User: The target is a bacterial DUF4168 domain-containing protein: MKKLITLCLFALTLLLSSQNMTAQNTLEINAEANSKTKALRKTVKFEETKMDAVYKAYQSYGIAYKKIRSDLEGNADRLKKIDTFLDSQLGEILTEEQYIIYLKYFRDK

The starting minibinder is: ETRAEILRRIRRELVRLRRQIDRIFARMRENDGGDGDDEDDRELDELFDRYYRALREYRRAAA

Co-folded model of the target and the binder:
């Protein structure tokens, strides 16, 4: 009885610790995605109905960026592909005029 | 094959790849904080490569 309860408590503690680290990564990714979405909307003035789609695009970018952020120079090709995928997503969400503004102010060249 | 047929074929491939990439991201989100296992990471990288190449091919055919 005591050994089983102790083992269950230890397993539960391990599980909670793992979820806490994962939750912190999620918070960082989501906060950055929210910040970029708000900045894009302020500049490009896309419709509120597109907020969720833009947020999800930046969230996906954050997930992929996190995996290479410790060595961006060594992952330059991967970064280019991640940037290209984000641009493609935003190009489908935004109007042509809004996308041109996005490229000018957020992608610069 | 005509230019229009080539562009439609590549566009269909881009749509298919986008759906596959989106499913991986959705799975990563459901795993508490967007962390994927090694197989998801490898598959995502491969799909990014295929998507990037397909997009370049589309641009060349459209030029």
């Amino acid at each position: 009885m005591k050994k089983l309860i102790t083992l269950c408590l230890f397993a539960l503690t391990l599980l909670l610790s793992s979820q806490n680290m994962t939750a912190q990564n999620t918070l960082e990714i989501n906060a950055e995605a929210n910040s970029k979405t708000k900045a894009l909307r302020k500049t490009v003035k896309f419709e509120e109905t597109k907020m969720d789609a833009v947020y999800k695009a930046y969230q996906s970018y954050g997930i992929a960026y996190k995996k290479i952020r410790s060595d961006l120079e060594g992952n330059a090709d991967r970064l280019k592909k991640i940037d290209t995928f984000l641009d493609s997503q935003l190009g489908e969400i935004l109007t042509e005029e809004q996308y041109i503004i996005y490229l000018k102010y957020f992608r610069d060249k | 094959e005509t230019r229009a047929e080539i562009l439609r074929r590549i566009r269909r491939e881009l749509v298919r790849l986008r759906r596959q990439i989106d499913r991986i991201f959705a799975r990563m989100r459901e795993n508490d904080g967007g962390d994927g296992d090694d197989e998801d990471d490898r598959e995502l990288d491969e799909l990014f490569d295929r998507y990037y190449r397909a997009l370049r091919e589309y641009r060349r055919a459209a030029a």

Where do they meet?

Model: The binder's two helices lie against a helical site. Binder Ile21, Phe48 and Tyr51 gather around target Phe85, with binder Arg18 alongside, while binder aspartates pair with target Lys67, Arg78 and Lys81. All structures and binding outcomes here are predictions from modeled complexes, not measurements.

User: What does Asp41Lys do to the binder?

Model: It is predicted to diminish binding sharply. Asp41, in helix 2, forms a salt bridge with target Lys67. Lysine would put like charges together, which may explain why the candidate has no reliable placement. The parent, meaning the best design so far, stays the same.

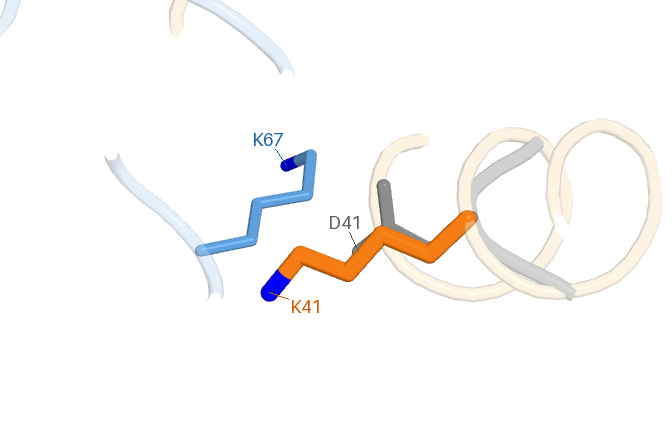
Asp41Lys near target Lys67, overlaid on the parent's pose, with the old side chain gray, the new one orange and target residues blue. Dashes in these pictures mark polar contacts in a single prediction; the discussion ignores those that don't recur across predictions.

User: What about Arg18Ala with Ile21Thr?

Model: This candidate scores far below the parent. Both helix 1 residues originally touch target Phe85, and Arg18 also meets target Gln89, hydrogen-bonds to Ser88 and pairs with Glu92. Smaller side chains could uncover that patch, but the pose is uncertain and neither replacement can be blamed alone.

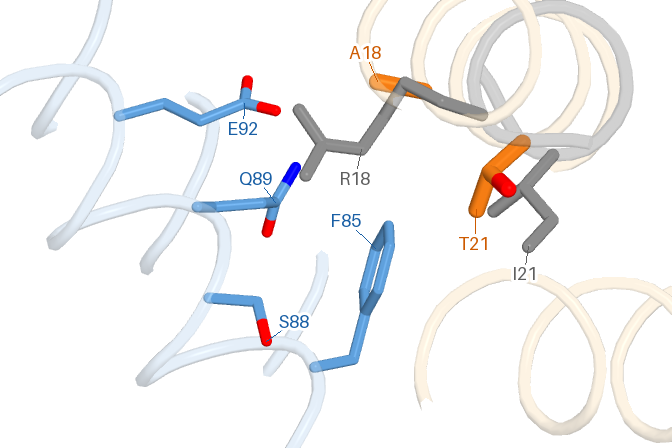
Arg18Ala and Ile21Thr with target Phe85, Ser88, Gln89 and Glu92.

User: And Ile21Arg with Asp41Ala?

Model: The pair is predicted to be very damaging, and no convincing complex emerges. One replacement puts a charge where isoleucine covers target Phe85, and the other removes the acid that pairs with target Lys67. Either or both could be responsible.

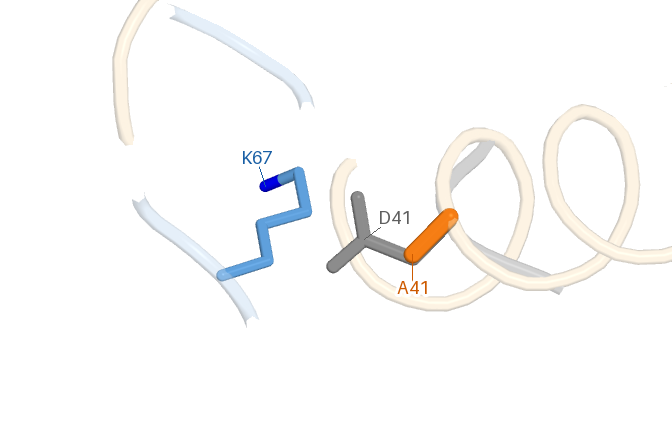
Asp41Ala near target Lys67, overlaid on the parent's pose.

User: How does Gly33Gln fare in the binder's loop?

Model: It is predicted to be tolerated, without gain, and is not kept. Glycine's backbone hydrogen bond to target Thr26 gives way to a glancing contact with Thr22. Elsewhere, binder Phe48 reaches target Arg78 and binder Tyr52 hydrogen-bonds to target Lys80, perhaps compensating.

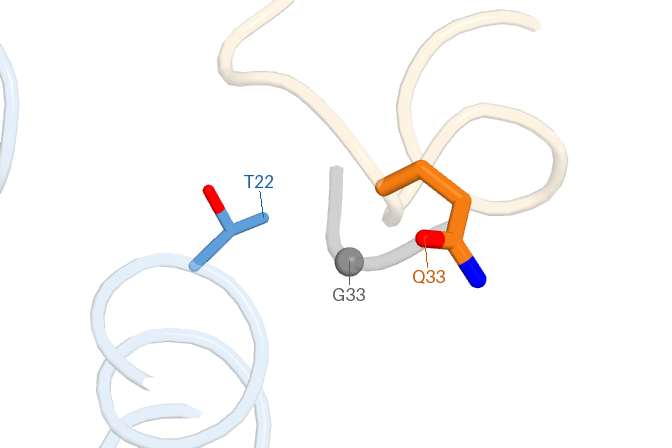
Gly33Gln near target Thr22, with the parent overlaid on the new pose.

User: What happens with Arg18Asn and Asp35Ile?

Model: The candidate is predicted to bind worse. Asn18 still touches target Phe85 but lacks arginine's links to Ser88, Gln89 and Glu92, and binder Asp49 stops packing against target Lys81. Loop position 35 has no lasting contact either way, so position 18 is the more visible suspect, though the effects are not separated.

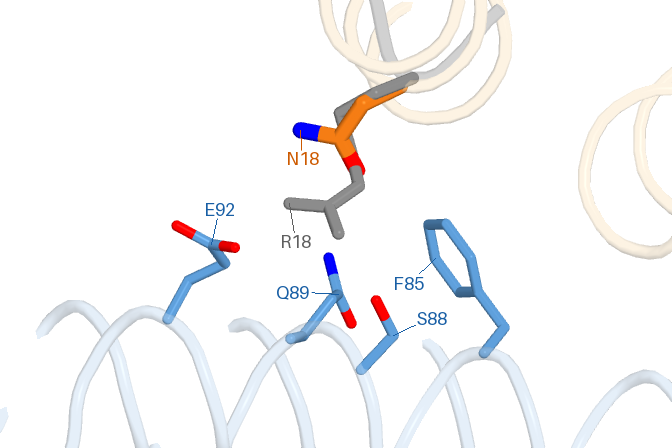
Arg18Asn with target Phe85, Ser88, Gln89 and Glu92.

User: And Arg18His with Tyr51Ile?

Model: Together they score far below the parent, with no dependable pose. Tyr51, in helix 2, rests against target Phe85 and hydrogen-bonds to Ser88. Isoleucine lacks the hydroxyl for that bond, and histidine lacks arginine's reach toward target Glu92, so both may contribute.

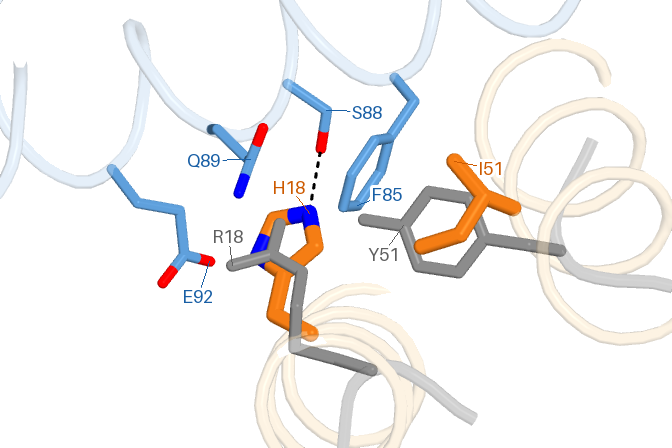
Arg18His and Tyr51Ile with target Phe85, Ser88, Gln89 and Glu92.

User: What does Arg29Asp do?

Model: It is predicted to diminish binding greatly. Arg29, in helix 1, lies against target Gln59 and hydrogen-bonds to Ser60. A short, oppositely charged side chain probably cannot fill that role, although the model is too uncertain to show new contacts.

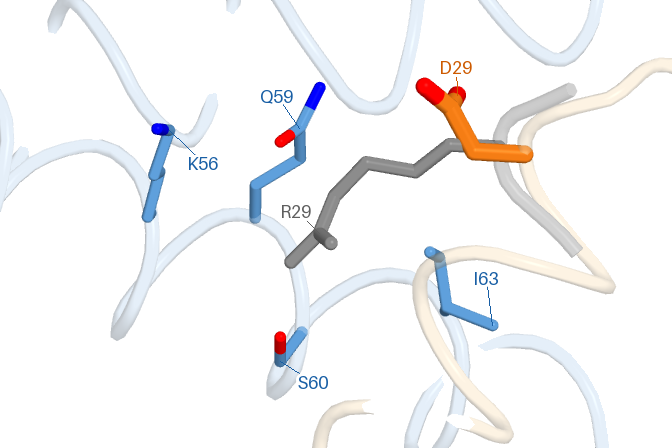
Arg29Asp overlaid on the parent's pose, near target Lys56, Gln59, Ser60 and Ile63.

User: How about Phe25Leu with Phe48Leu?

Model: This candidate is predicted to bind better and becomes the parent. In helix 1, Leu25 only grazes target Ser60, Ile63 and Ala64, where phenylalanine packs, and brushes Phe85. In helix 2, Leu48 keeps target Phe85 and trades Ile82 for Lys81. Binder Asp41 switches its salt bridge from target Lys67 to Arg78, and binder Arg29 loses its bond to target Ser60. Smaller hydrophobic side chains may let the helices settle differently, but neither earns the credit alone.

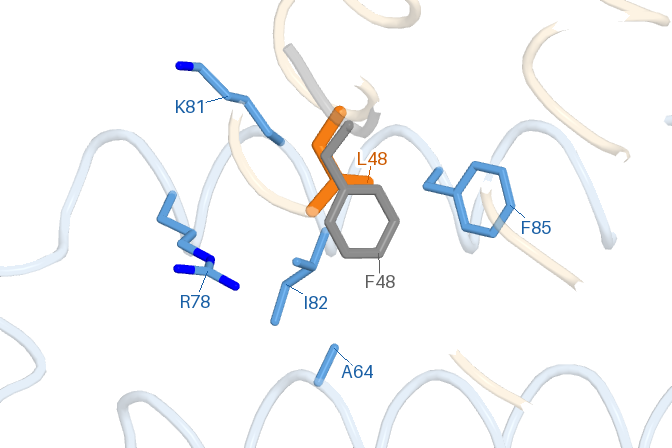
Phe48Leu with target Ala64, Arg78, Lys81, Ile82 and Phe85.

User: What does Ile21Arg do on its own?

Model: It scores far below the new parent and leaves the pose unresolved. Ile21 sits against target Phe85, and a long, charged side chain apparently suits that hydrophobic contact poorly, even with binder Asp41 intact.

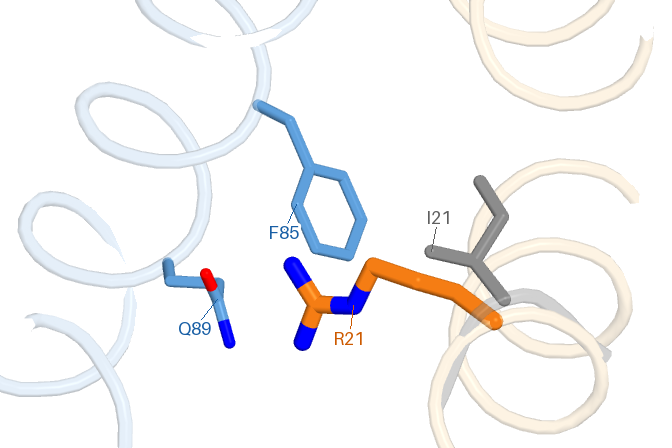
Ile21Arg overlaid on the parent's pose, near target Phe85 and Gln89.

User: And Asp45Pro?

Model: It is predicted to be severely damaging, with no credible placement. Asp45 lies against target Arg78 from within helix 2. Proline removes both the complementary charge and a backbone hydrogen-bond donor, so it may also distort the helix.

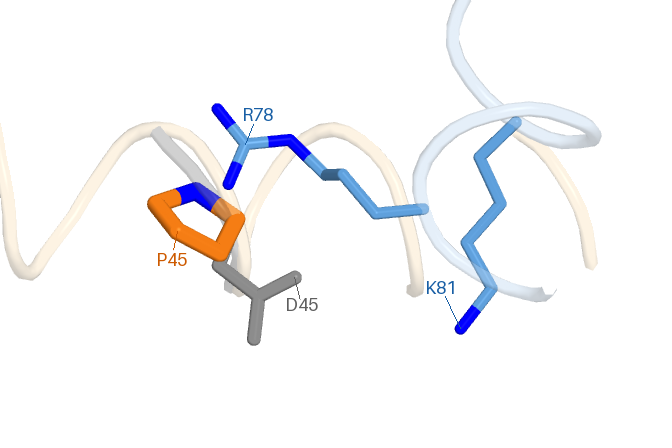
Asp45Pro with target Arg78 and Lys81.

User: What about Asp32Glu?

Model: It scores level with the parent and is not kept. This loop residue retains its charge and shifts its contact from target Asn25 to Thr22, seemingly an even exchange.

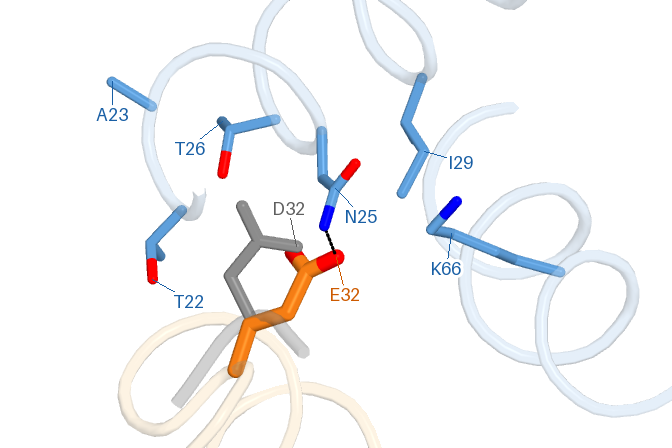
Asp32Glu with nearby target residues including Thr22, Asn25 and Thr26.

User: How does Asp22His fare?

Model: It is predicted to boost binding and is carried forward. Binder Asp22, in helix 1, only skims target Phe85 and Gln89, whereas histidine packs against the first and hydrogen-bonds to the second. A ring with polar nitrogens plausibly suits this mix of aromatic and amide neighbors.

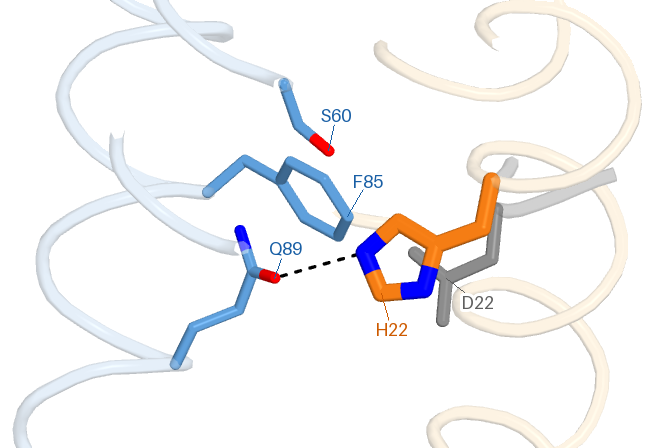
Asp22His with target Ser60, Phe85 and Gln89.

User: What happens with Leu44Asp?

Model: The candidate is predicted to bind far worse and has no settled pose. Leu44, in helix 2, makes only faint contact with target Arg78, which does not explain so large a loss. Aspartate may disturb the binder's own packing or helix stability.

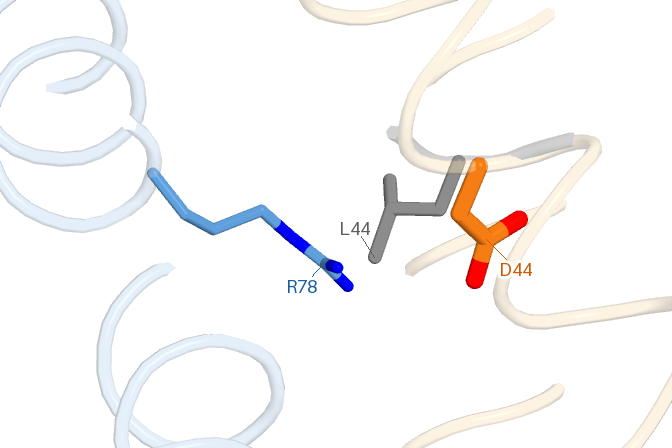
Leu44Asp near target Arg78, overlaid on the parent's pose.

User: And Tyr52Ile?

Model: This replacement is predicted to be advantageous and joins the parent. Tyr52, in helix 2, touches target Lys80, Lys81 and Thr84 and hydrogen-bonds to Lys80, while isoleucine keeps only Lys81. Elsewhere, binder Arg18 gains packing with target Gln89, and binder His22 and Asp41 gain hydrogen bonds to target Ser60 and Arg78, respectively. Binder Asp32 and Asp49 lose packing with target Thr22 and Lys81. The benefit may come from this wider readjustment.

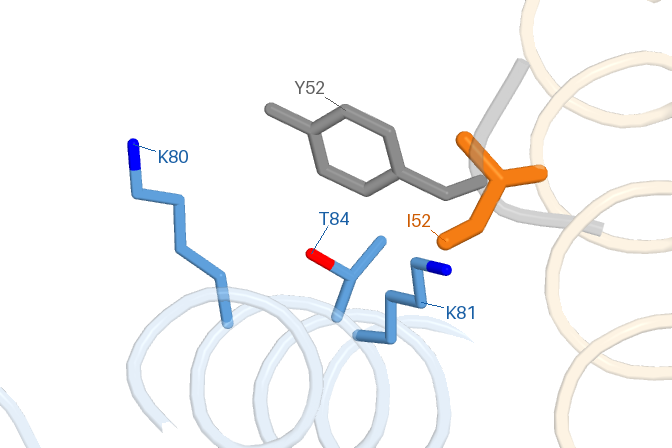
Tyr52Ile with target Lys80, Lys81 and Thr84.

User: What does Arg18Ala do alone?

Model: It is predicted to be tolerated, though the parent keeps arginine. Here Arg18 touches target Phe85 and Gln89 without its original Glu92 salt bridge. Alanine retains Phe85, and binder Tyr51 gains a hydrogen bond to target Gln89. The earlier losses involving position 18 may therefore reflect the accompanying replacements or arginine's larger role in the starting design.

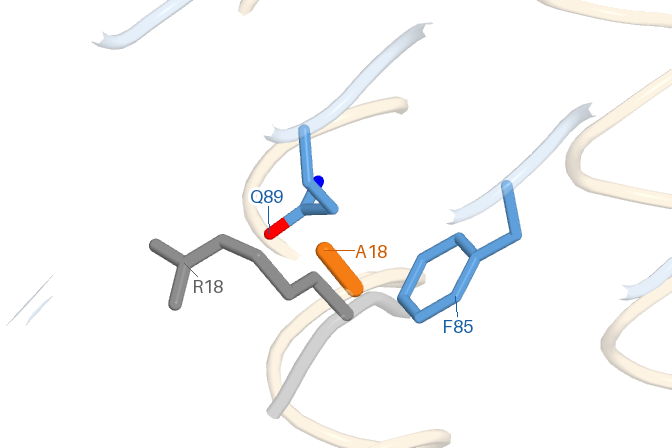
Arg18Ala with target Phe85 and Gln89.

User: How about Asp32Glu with Asp45Glu?

Model: The pair scores about the same as the parent and is not adopted. Glu32 turns a faint contact with target Asn25 into a hydrogen bond. Glu45 preserves the salt bridges to target Arg78 and Lys81 and adds packing against Lys81, with no evident benefit.

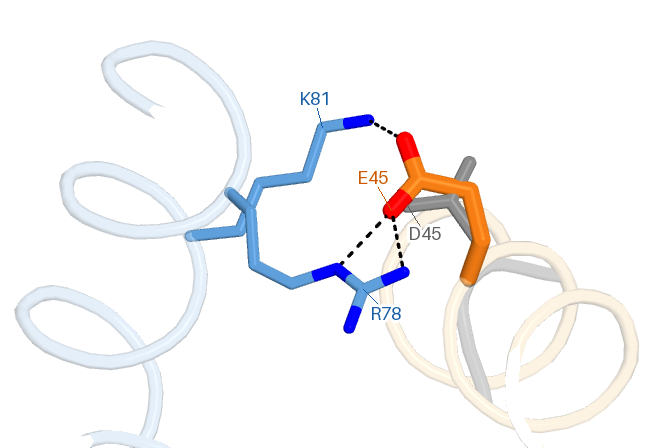
Asp45Glu from the paired replacement, with target Arg78 and Lys81.

User: And Asp45Glu by itself?

Model: Predicted binding is essentially unchanged, so aspartate stays. Glutamate again bridges target Arg78 and Lys81 and lies against both. Negative charge seems to matter more here than length.

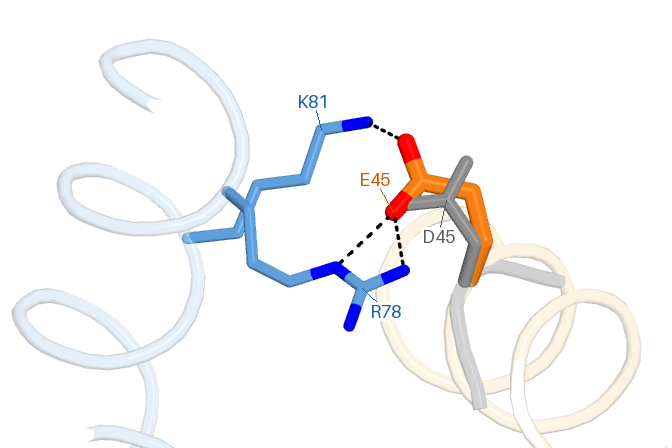
Asp45Glu with target Arg78 and Lys81.

User: What does Ala54Val do?

Model: It scores on a par with the parent and is not kept. Neither side chain at this helix 2 position consistently reaches the target, which may explain the tolerance. Binder Asp32 gains contact with target Thr22, while binder His22 loses its bond to target Ser60.

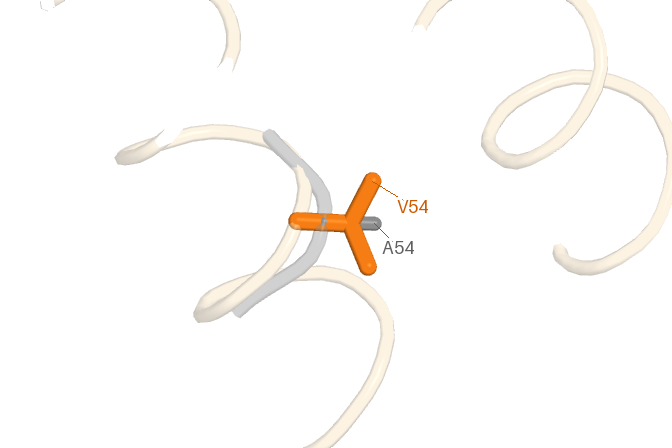
Ala54Val, with no target residue close enough to be drawn.

User: Which design is best overall?

Model: The one carrying Asp22His, Phe25Leu, Phe48Leu and Tyr52Ile is predicted to bind far better than the start, with a confidently modeled interface. Its sequence is: ETRAEILRRIRRELVRLRRQIHRILARMRENDGGDGDDEDDRELDELLDRYIRALREYRRAAA

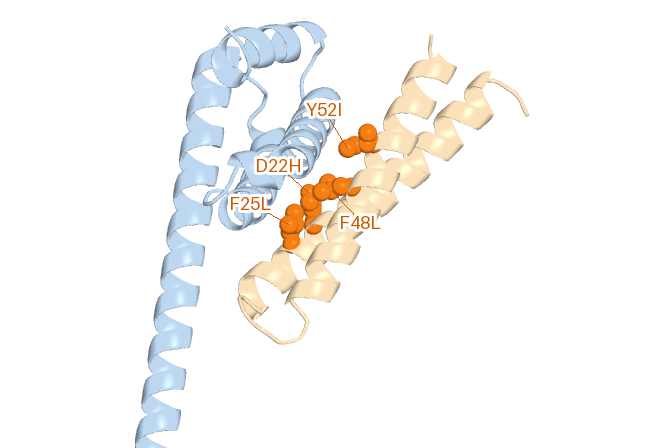
The whole final complex, with the target pale blue, the binder pale orange and side chains that differ from the start as orange spheres.

User: What does this target want from a binder?

Model: The predictions favor hydrophobic cover for target Phe85 from binder Ile21 and Leu48, bordered by rings that also hydrogen-bond: His22 to target Ser60 and Gln89, and Tyr51 to target Ser88. They favor leucines over phenylalanines at binder positions 25 and 48, judged as a pair, and isoleucine over tyrosine at 52.

They also favor an acidic face on helix 2, where Asp37, Asp41, Asp45 and Asp49 meet the target's basic Lys67, Arg78 and Lys81. Either acid serves at 45. Binder Arg29, now against target Thr26 and Ile63, and binder Leu44 are worth retaining, while positions 32, 33 and 54 show some freedom, as does 18 in the final design.

The predictions argue against reversing the charge at binder position 29 or 41, putting arginine at 21 or aspartate at 44, and placing proline at 45.